Side-chain replacements in a nanobody against a hemerythrin-like domain

This site on a hemerythrin-like domain-containing protein from Nitrospirota poses a problem of mixed chemistry. Its helices display aliphatic and aromatic side chains among serines, histidines and charged residues, so a binder must cover nonpolar surface without stranding polar groups away from water. All structures and outcomes described here, whether gains or losses, were computational estimates rather than measurements.

Target sequence: MVEKGIQWNEAFITGIEVMDYHHEGMLEKIKELFDVLDKGQEIASIKALAVIFGSFLASHFTLEEMLQQKFAYPDFSSHSNQHRWLSDYFSDLIPLIDSKSTSPDFVTVTRNFIMDWYHAYVSHINSQDKQLAEFLKTKL

Starting nanobody (VHH): QVQLQESGGGLVQAGGSLRLSCVASGRNASLNIAVWFRQAPGKERKFVAAIDDTRTIYAESVKGRFTISRDNAKNTVHLQMNSLKPEDTAVYYCHSFNSRDFRDYWGKGTQVTVSS

Co-folded model of the target and the binder:
């Protein structure tokens, strides 16, 4: 039942220290969210951790956008649009939890939602963030 | 570095009230999101209540009895605990994410003991 496929690995390294620090911290937090969900903890605990992760996500996207603006990153619009999409997607997690809290498939549906978000975020790291990191290396 | 310090714990009879406070101090201190946890002897740390800019969340066991609130001017979060029960006996910990340095912080805890 429990899949433990979430782990930091060297393929995620961008080479920009603050970005890598944030990315590693976010992966640890999303792993905590899966653990709390898979343990069958109280709905309120799952929601609280989702709120905490959302704060990590917002802070991380803010850092990346500040770097892009500081150095006039040419692809700022494309990159920030993905941040908005990822944020909007994740913001549906609390409503999903609320709508499914008494459903027998709650854990499965909620887990799949978070996993789909996670895969989209990893794709963002491996494409848009690595492009940003290569650009920043020419400026730093 | 940010430090969190809880206060307001103590011994109280069942049915009584306590008000806990958590103060954030240090460079870039803020309480963007604050969470109260509690840990009874020999038990796992358990969620009690959370607050951010838009919402409050309560564990079912405390809903209606506990109220979390935040005073941003003082970098302080409070937990008003009413109608206390012996099963509320625990060390209460403040936890917060600080967006300015991208880190979690934990307080050292404050003991709450509810006698029957």
């Amino acid at each position: 039942m429990v899949e433990k496929g979430i782990q930091w690995n060297e393929a995620f390294i961008t080479g920009i220290e603050v970005m890598d620090y944030h990315h590693e911290g976010m992966l640890e937090k999303i792993k905590e969210l899966f653990d709390v969900l898979d343990k069958g903890q109280e709905i309120a605990s799952i929601k609280a951790l989702a709120v905490i992760f959302g704060s990590f996500l917002a802070s991380h996207f803010t850092l990346e956008e500040m770097l892009q603006q500081k150095f006039a990153y040419p692809d700022f619009s494309s990159h920030s649009n993905q941040h908005r999409w990822l944020s909007d997607y994740f913001s549906d997690l609390i409503p999903l939890i609320d709508s499914k809290s008494t459903s027998p498939d709650f854990v499965t549906v909620t887990r799949n939602f978070i996993m789909d978000w996670y895969h989209a975020y990893v794709s963002h790291i491996n494409s848009q963030d690595k492009q940003l990191a290569e650009f920043l290396k020419t400026k730093l | 570095q940010v430090q969190l310090q809880e206060s307001g714990g103590g011994l109280v009879q069942a049915g009584g009230s306590l008000r806990l406070s958590c103060v954030a101090s240090g460079r870039n201190a803020s309480l963007n999101i604050a969470v109260w946890f509690r840990q009874a002897p020999g038990k796992e740390r358990k969620f009690v209540a959370a607050i951010d800019d838009t919402r409050t969340i309560y564990a079912e066991s405390v809903k209606g009895r506990f109220t979390i609130s935040r005073d941003n001017a003082k970098n302080t979060v409070h937990l008003q605990m009413n109608s206390l029960k012996p099963e509320d006996t625990a060390v209460y910990y403040c936890h917060s994410f600080n967006s300015r340095d991208f880190r979690d912080y934990w307080g050292k805890g404050t003991q709450v003991t509810v006698s029957s």

Residues are numbered sequentially along each chain, not by an antibody scheme. Each trial made three replacements in the binder and was compared with the parent sequence, meaning the best design up to that point.

Trial 1. V35T/I57R/F102I altered all three binding loops. Val35 in CDR1 had rested on target Ile52, Ile57 in CDR2 on target Ala44, Lys47 and Val51, and Phe102 in CDR3 among target Tyr21, His22, Met26, Phe56, Ser59 and His60. The combination was predicted to weaken binding greatly. No reliable pose emerged, but making two nonpolar contact residues polar while removing an aromatic ring plausibly cost packing across the site.

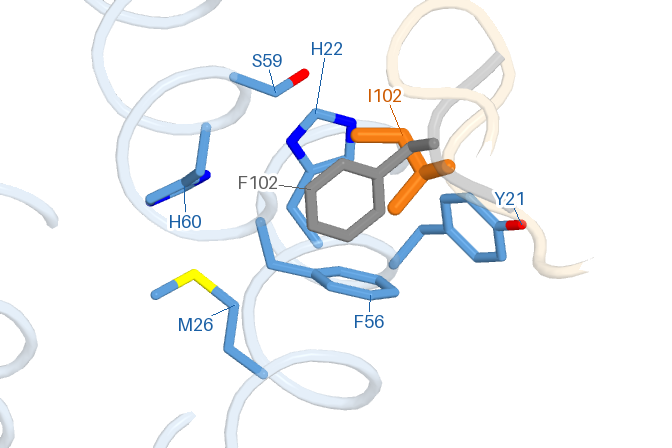
F102I is overlaid on the parent's pose near target Tyr21, His22, Phe56 and His60, with the old side chain gray, the new one orange and target residues blue. Only one of the repeated predictions is pictured each time, with dashes for its possible hydrogen bonds; some don't hold up in repeat predictions, and the text doesn't count them.

Trial 2. F97L/S99L/F102M lay within CDR3. Alongside binder Phe102 in its aromatic-rich pocket, Phe97 had covered target Ser55, Phe56 and Ser59, and Ser99 had made a backbone hydrogen bond with target Ser59. The result was computed to be strongly unfavorable, and the binder could not be placed with confidence. All the new residues were hydrophobic, suggesting that nonpolar character alone was insufficient here.

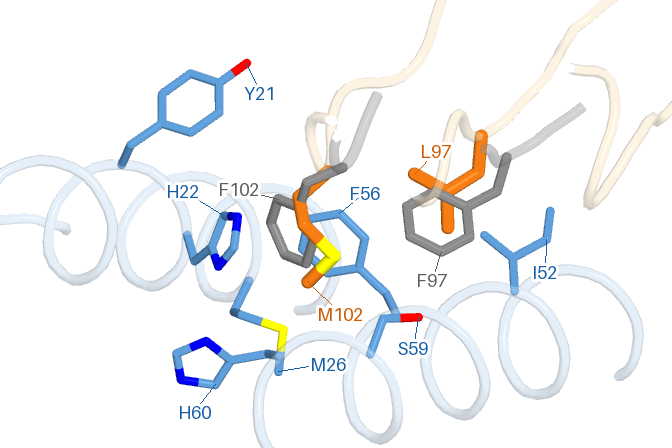
F102M and F97L are shown with target Tyr21, His22, Ile52, Phe56 and His60.

Trial 3. A59D/D101E/R103P changed more peripheral residues. Ala59 in CDR2 had grazed target Glu42 and Ala44, while in CDR3 Asp101 had brushed target Tyr21 and Arg103 had hydrogen-bonded to it. Predicted binding weakened sharply, leaving no dependable pose. The new Asp59 may have repelled target Glu42, and proline may have distorted CDR3 as well as removing a hydrogen-bond donor.

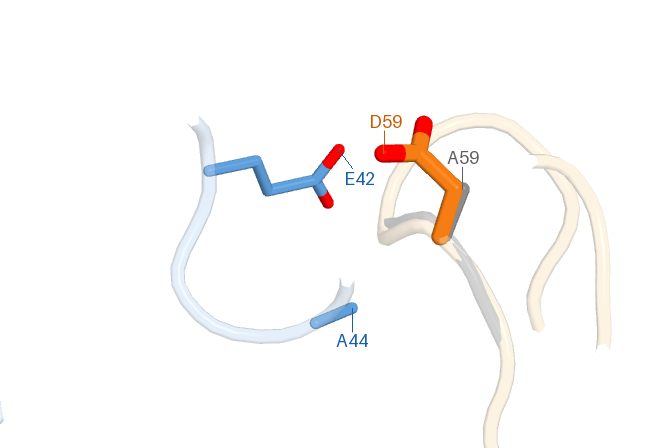
A59D is overlaid on the parent's pose beside target Glu42 and Ala44.

Trial 4. N32D/I33V/R100F shortened Ile33 in CDR1, which had lain against target Val51 and Ile52. Neither its neighbor Asn32 nor Arg100 in CDR3 had made a lasting contact. This set was predicted to strengthen binding and became the parent sequence. Val33 kept both partners, Asp32 lightly touched target Ser55, and Phe100 found no steady partner. These small differences in contact did not explain the gain.

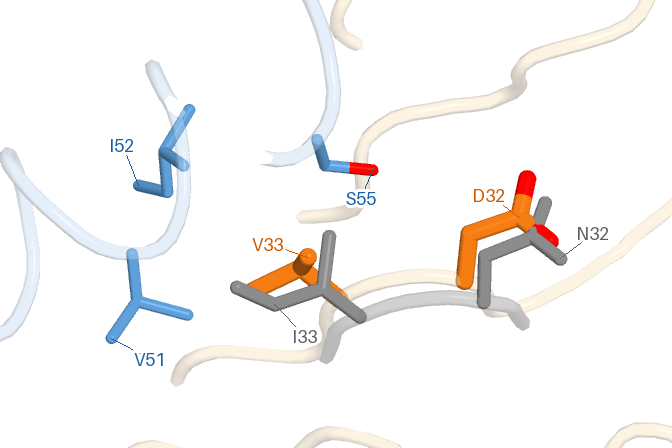
I33V and N32D are shown with target Val51, Ile52 and Ser55.

Trial 5. V33M/R55V/R103V was made in the new parent, where Val33 met target Val51 and Ile52, Arg55 in CDR2 leaned on target Val51, and Arg103 only skimmed target Tyr21. The replacements were computed to be highly unfavorable. Each new residue retained those contacts, but a backbone hydrogen bond that the parent made between binder Asp101 and target Tyr21 disappeared. A shift in CDR3, or the loss of two positive charges, may have contributed.

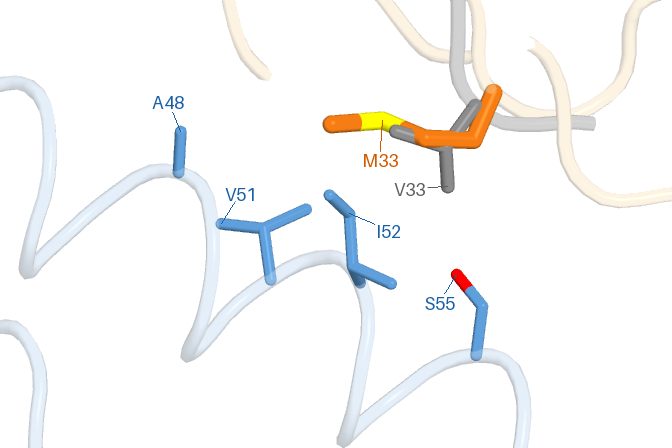
V33M is shown among target Ala48, Val51, Ile52 and Ser55.

Trial 6. D52W/F97L/R103K replaced Asp52 in CDR2, which had contacted target Val51, along with Phe97 over target Ser55, Phe56 and Ser59, and Arg103 near target Tyr21. A large weakening of binding was predicted, and the new contacts could not be established. Tryptophan may have been too bulky for its position, while leucine lacked the flat face that Phe97 had offered the helix.

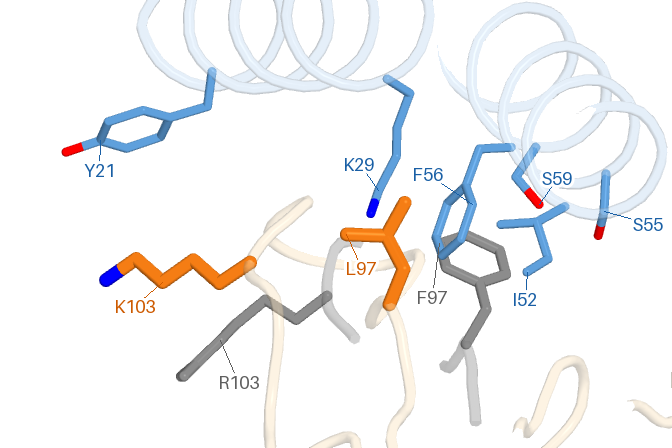
F97L and R103K are shown with target Tyr21, Lys29, Ser55, Phe56 and Ser59.

Trial 7. D52N/I57V/Y58R was confined to CDR2. Asp52 had touched target Val51, Ile57 had rested on target Ala44 and Lys47, and Tyr58 had just reached target Ala44. The variant was predicted to bind much more weakly. Although the replaced positions kept their partners, binder Val33 and Arg55 both lost contact with target Val51, and Arg55 met target Ile94 instead. The penalty may therefore have come indirectly, through rearranged neighbors.

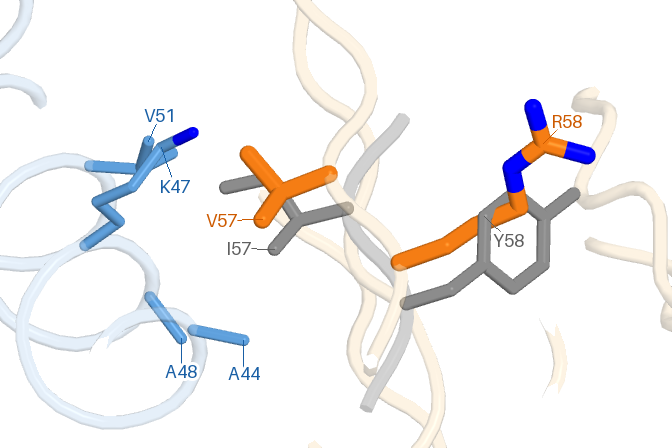
I57V and Y58R are shown beside target Ala44, Lys47, Ala48 and Val51.

Trial 8. V33T/R55K/F102M changed Val33 and Arg55, which had shared target Val51, and Phe102 in the aromatic-rich pocket. The computed effect was strongly unfavorable. Lys55 stayed on target Val51, whereas Thr33 left it, keeping target Ile52 and hydrogen-bonding to target Ser55. Met102 no longer reached target Tyr21 or Met26, and the backbone hydrogen bonds of binder Ser99 and Asp101 were lost. The added polar contact apparently could not offset a less well seated CDR3.

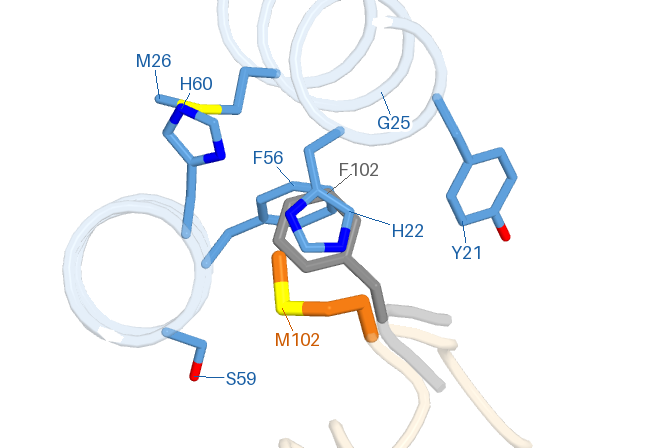
F102M is shown among target Tyr21, His22, Met26, Phe56, Ser59 and His60.

Trial 9. D32N/V33T/F102L replaced Asp32, at the edge of target Ser55, together with Val33 on target Val51 and Ile52 and the pocket residue Phe102. These changes were predicted to weaken binding substantially. Asn32 had no persistent partner, Thr33 again traded target Val51 for a hydrogen bond to target Ser55, and Leu102 reached only target His22 and Phe56. Binder Arg55 left target Val51, and binder Ser99 and Asp101 lost their backbone hydrogen bonds. The resemblance to trial 8 suggested that the Phe102 ring helped position its loop, although both variants also carried Thr33.

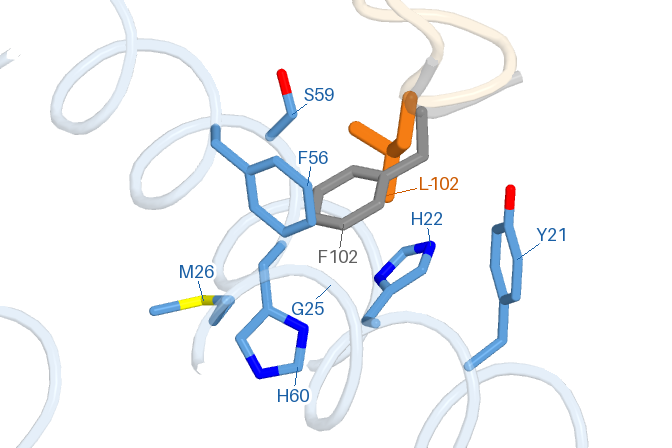
F102L is shown among target Tyr21, His22, Met26, Phe56, Ser59 and His60.

Trial 10. V35I/F97I/F102Y enlarged Val35, which had sat on target Ile52, and changed both phenylalanines that had contacted target Phe56. The set was computed to be very unfavorable and gave no trustworthy pose. Tyrosine preserved a ring at binder position 102, but its hydroxyl may have lacked room or a partner. Either new isoleucine could also have disturbed the fit.

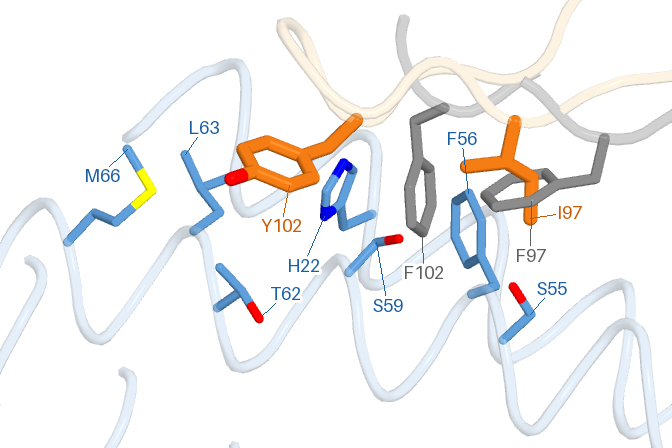
F102Y and F97I are shown with target His22, Ser55, Phe56, Ser59 and Leu63.

Trial 11. R55V/F97Y/D104K altered Arg55 on target Val51, Phe97 over target Ser55, Phe56 and Ser59, and Asp104 in CDR3, which had formed a salt bridge with target Lys29 and touched target Phe56. Binding was predicted to become far weaker, and the arrangement of the complex was uncertain. Charge reversal was a likely contributor, since it would put two lysines where opposite charges had paired.

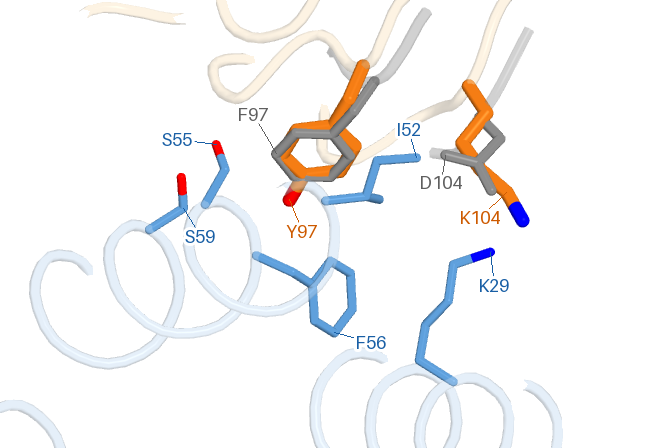
F97Y and D104K are shown with target Lys29, Ser55, Phe56 and Ser59.

Trial 12. S99L/D101G/F102W enlarged the pocket residue Phe102 and replaced Ser99 and Asp101, which had made backbone hydrogen bonds with target Ser59 and Tyr21, respectively. The outcome was computed to be markedly unfavorable, with no credible pose to inspect. The indole may have overfilled the pocket, and glycine may have made CDR3 too flexible to hold its shape.

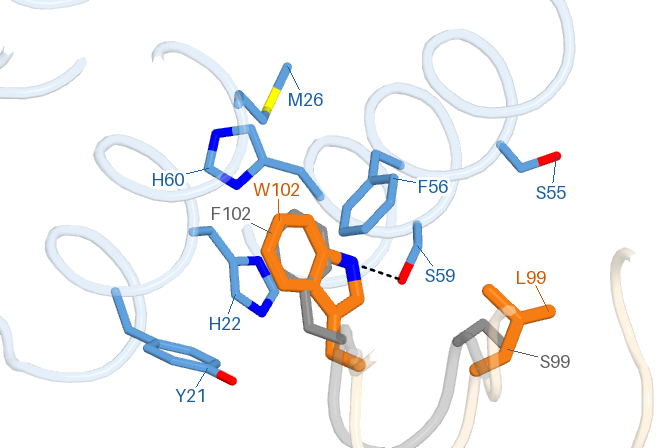
F102W and S99L are shown with target Tyr21, His22, Phe56, Ser59 and His60.

Trial 13. S30N/V33L/F102R involved Ser30 in CDR1, which had no stable contact, Val33 on target Val51 and Ile52, and Phe102 in its pocket. Together they were predicted to weaken binding severely. The binder's placement was unresolved, but burying a charged arginine beside target Met26 and Phe56 would probably carry a high desolvation cost.

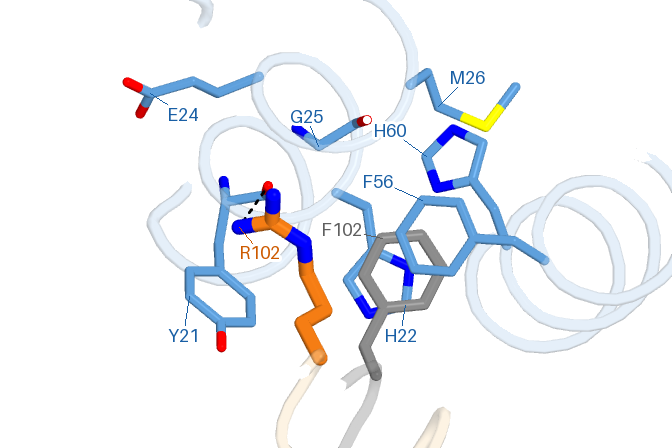
F102R is shown among target Tyr21, His22, Glu24, Met26, Phe56 and His60.

Trial 14. V35I/F102G/D104I changed Val35 on target Ile52, Phe102 among the target's aromatic rings, and Asp104 opposite target Lys29. This combination was computed to be heavily unfavorable, and no convincing complex resulted. Glycine has no side chain to fill a pocket and isoleucine cannot form a salt bridge, so CDR3 probably lost both kinds of support.

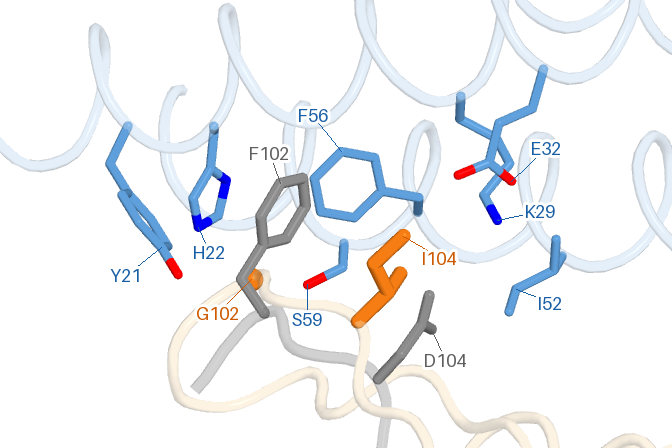
F102G and D104I are shown with target Tyr21, His22, Lys29 and Phe56.

Trial 15. D32H/A50L/D101I replaced Asp32, which had brushed target Ser55, Ala50 in CDR2, which had scarcely reached target Ala48, and Asp101, which had made a backbone hydrogen bond with target Tyr21. The set was predicted to strengthen binding greatly and was kept. Leu50 lay against target Ala48 and Val51, Ile101 preserved the backbone bond, and His32 had no steady contact. Binder Arg103 settled onto target Tyr21, while binder Val33 left target Val51 and binder Ser99 lost its hydrogen bond. Leucine plausibly filled space that alanine had left empty, although its effect could not be separated from that of replacing two aspartates.

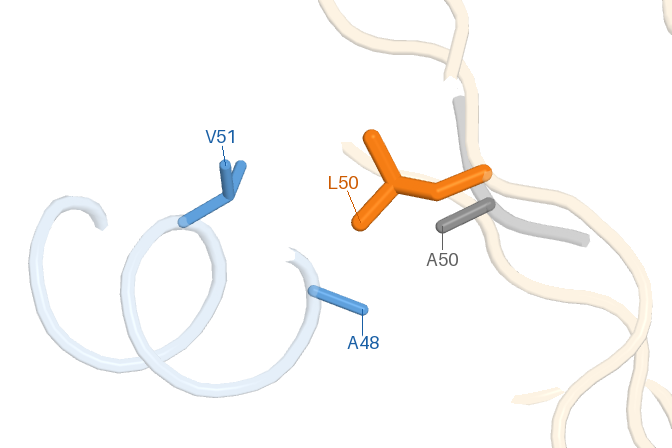
A50L is shown beside target Ala48 and Val51.

The best design came from trial 15 and carried N32H/I33V/A50L/R100F/D101I relative to the start. It was predicted to bind far more strongly than the starting nanobody, with a confidently modelled interface.

Final sequence: QVQLQESGGGLVQAGGSLRLSCVASGRNASLHVAVWFRQAPGKERKFVALIDDTRTIYAESVKGRFTISRDNAKNTVHLQMNSLKPEDTAVYYCHSFNSFIFRDYWGKGTQVTVSS

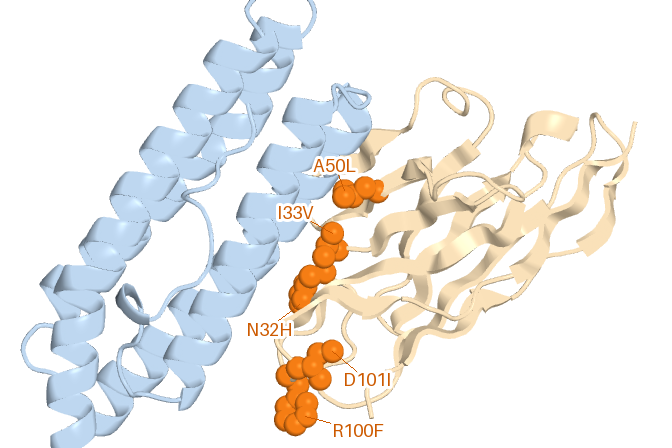
The whole final complex is shown with the target pale blue, the binder pale orange and the side chains that differ from the start as orange spheres.

For this target, the predictions favored phenylalanine at binder position 102, among target Tyr21, His22, Met26, Phe56, Ser59 and His60. They also favored keeping binder Phe97 against target Phe56 and its flanking serines, and binder Asp104 opposite target Lys29. Binder position 101 bonded to target Tyr21 through the backbone and did not need an acidic side chain, while binder Arg103 lay against the same tyrosine.

Along the target helix from Ala44 to Ile52, the predictions favored close nonpolar coverage by binder Val33, Val35, Leu50, Ile57 and framework Phe47. Binder Asp52 and Arg55 also rested on target Val51, and framework Glu60 made a backbone hydrogen bond with target Glu42.

The predictions argued against replacing binder Phe97 or Phe102, even with other aromatics, against removing the negative charge at binder position 104, and against polar residues at binder positions 33, 35 and 57. Because no replacement was tested alone, each of these preferences remained an inference from combined changes.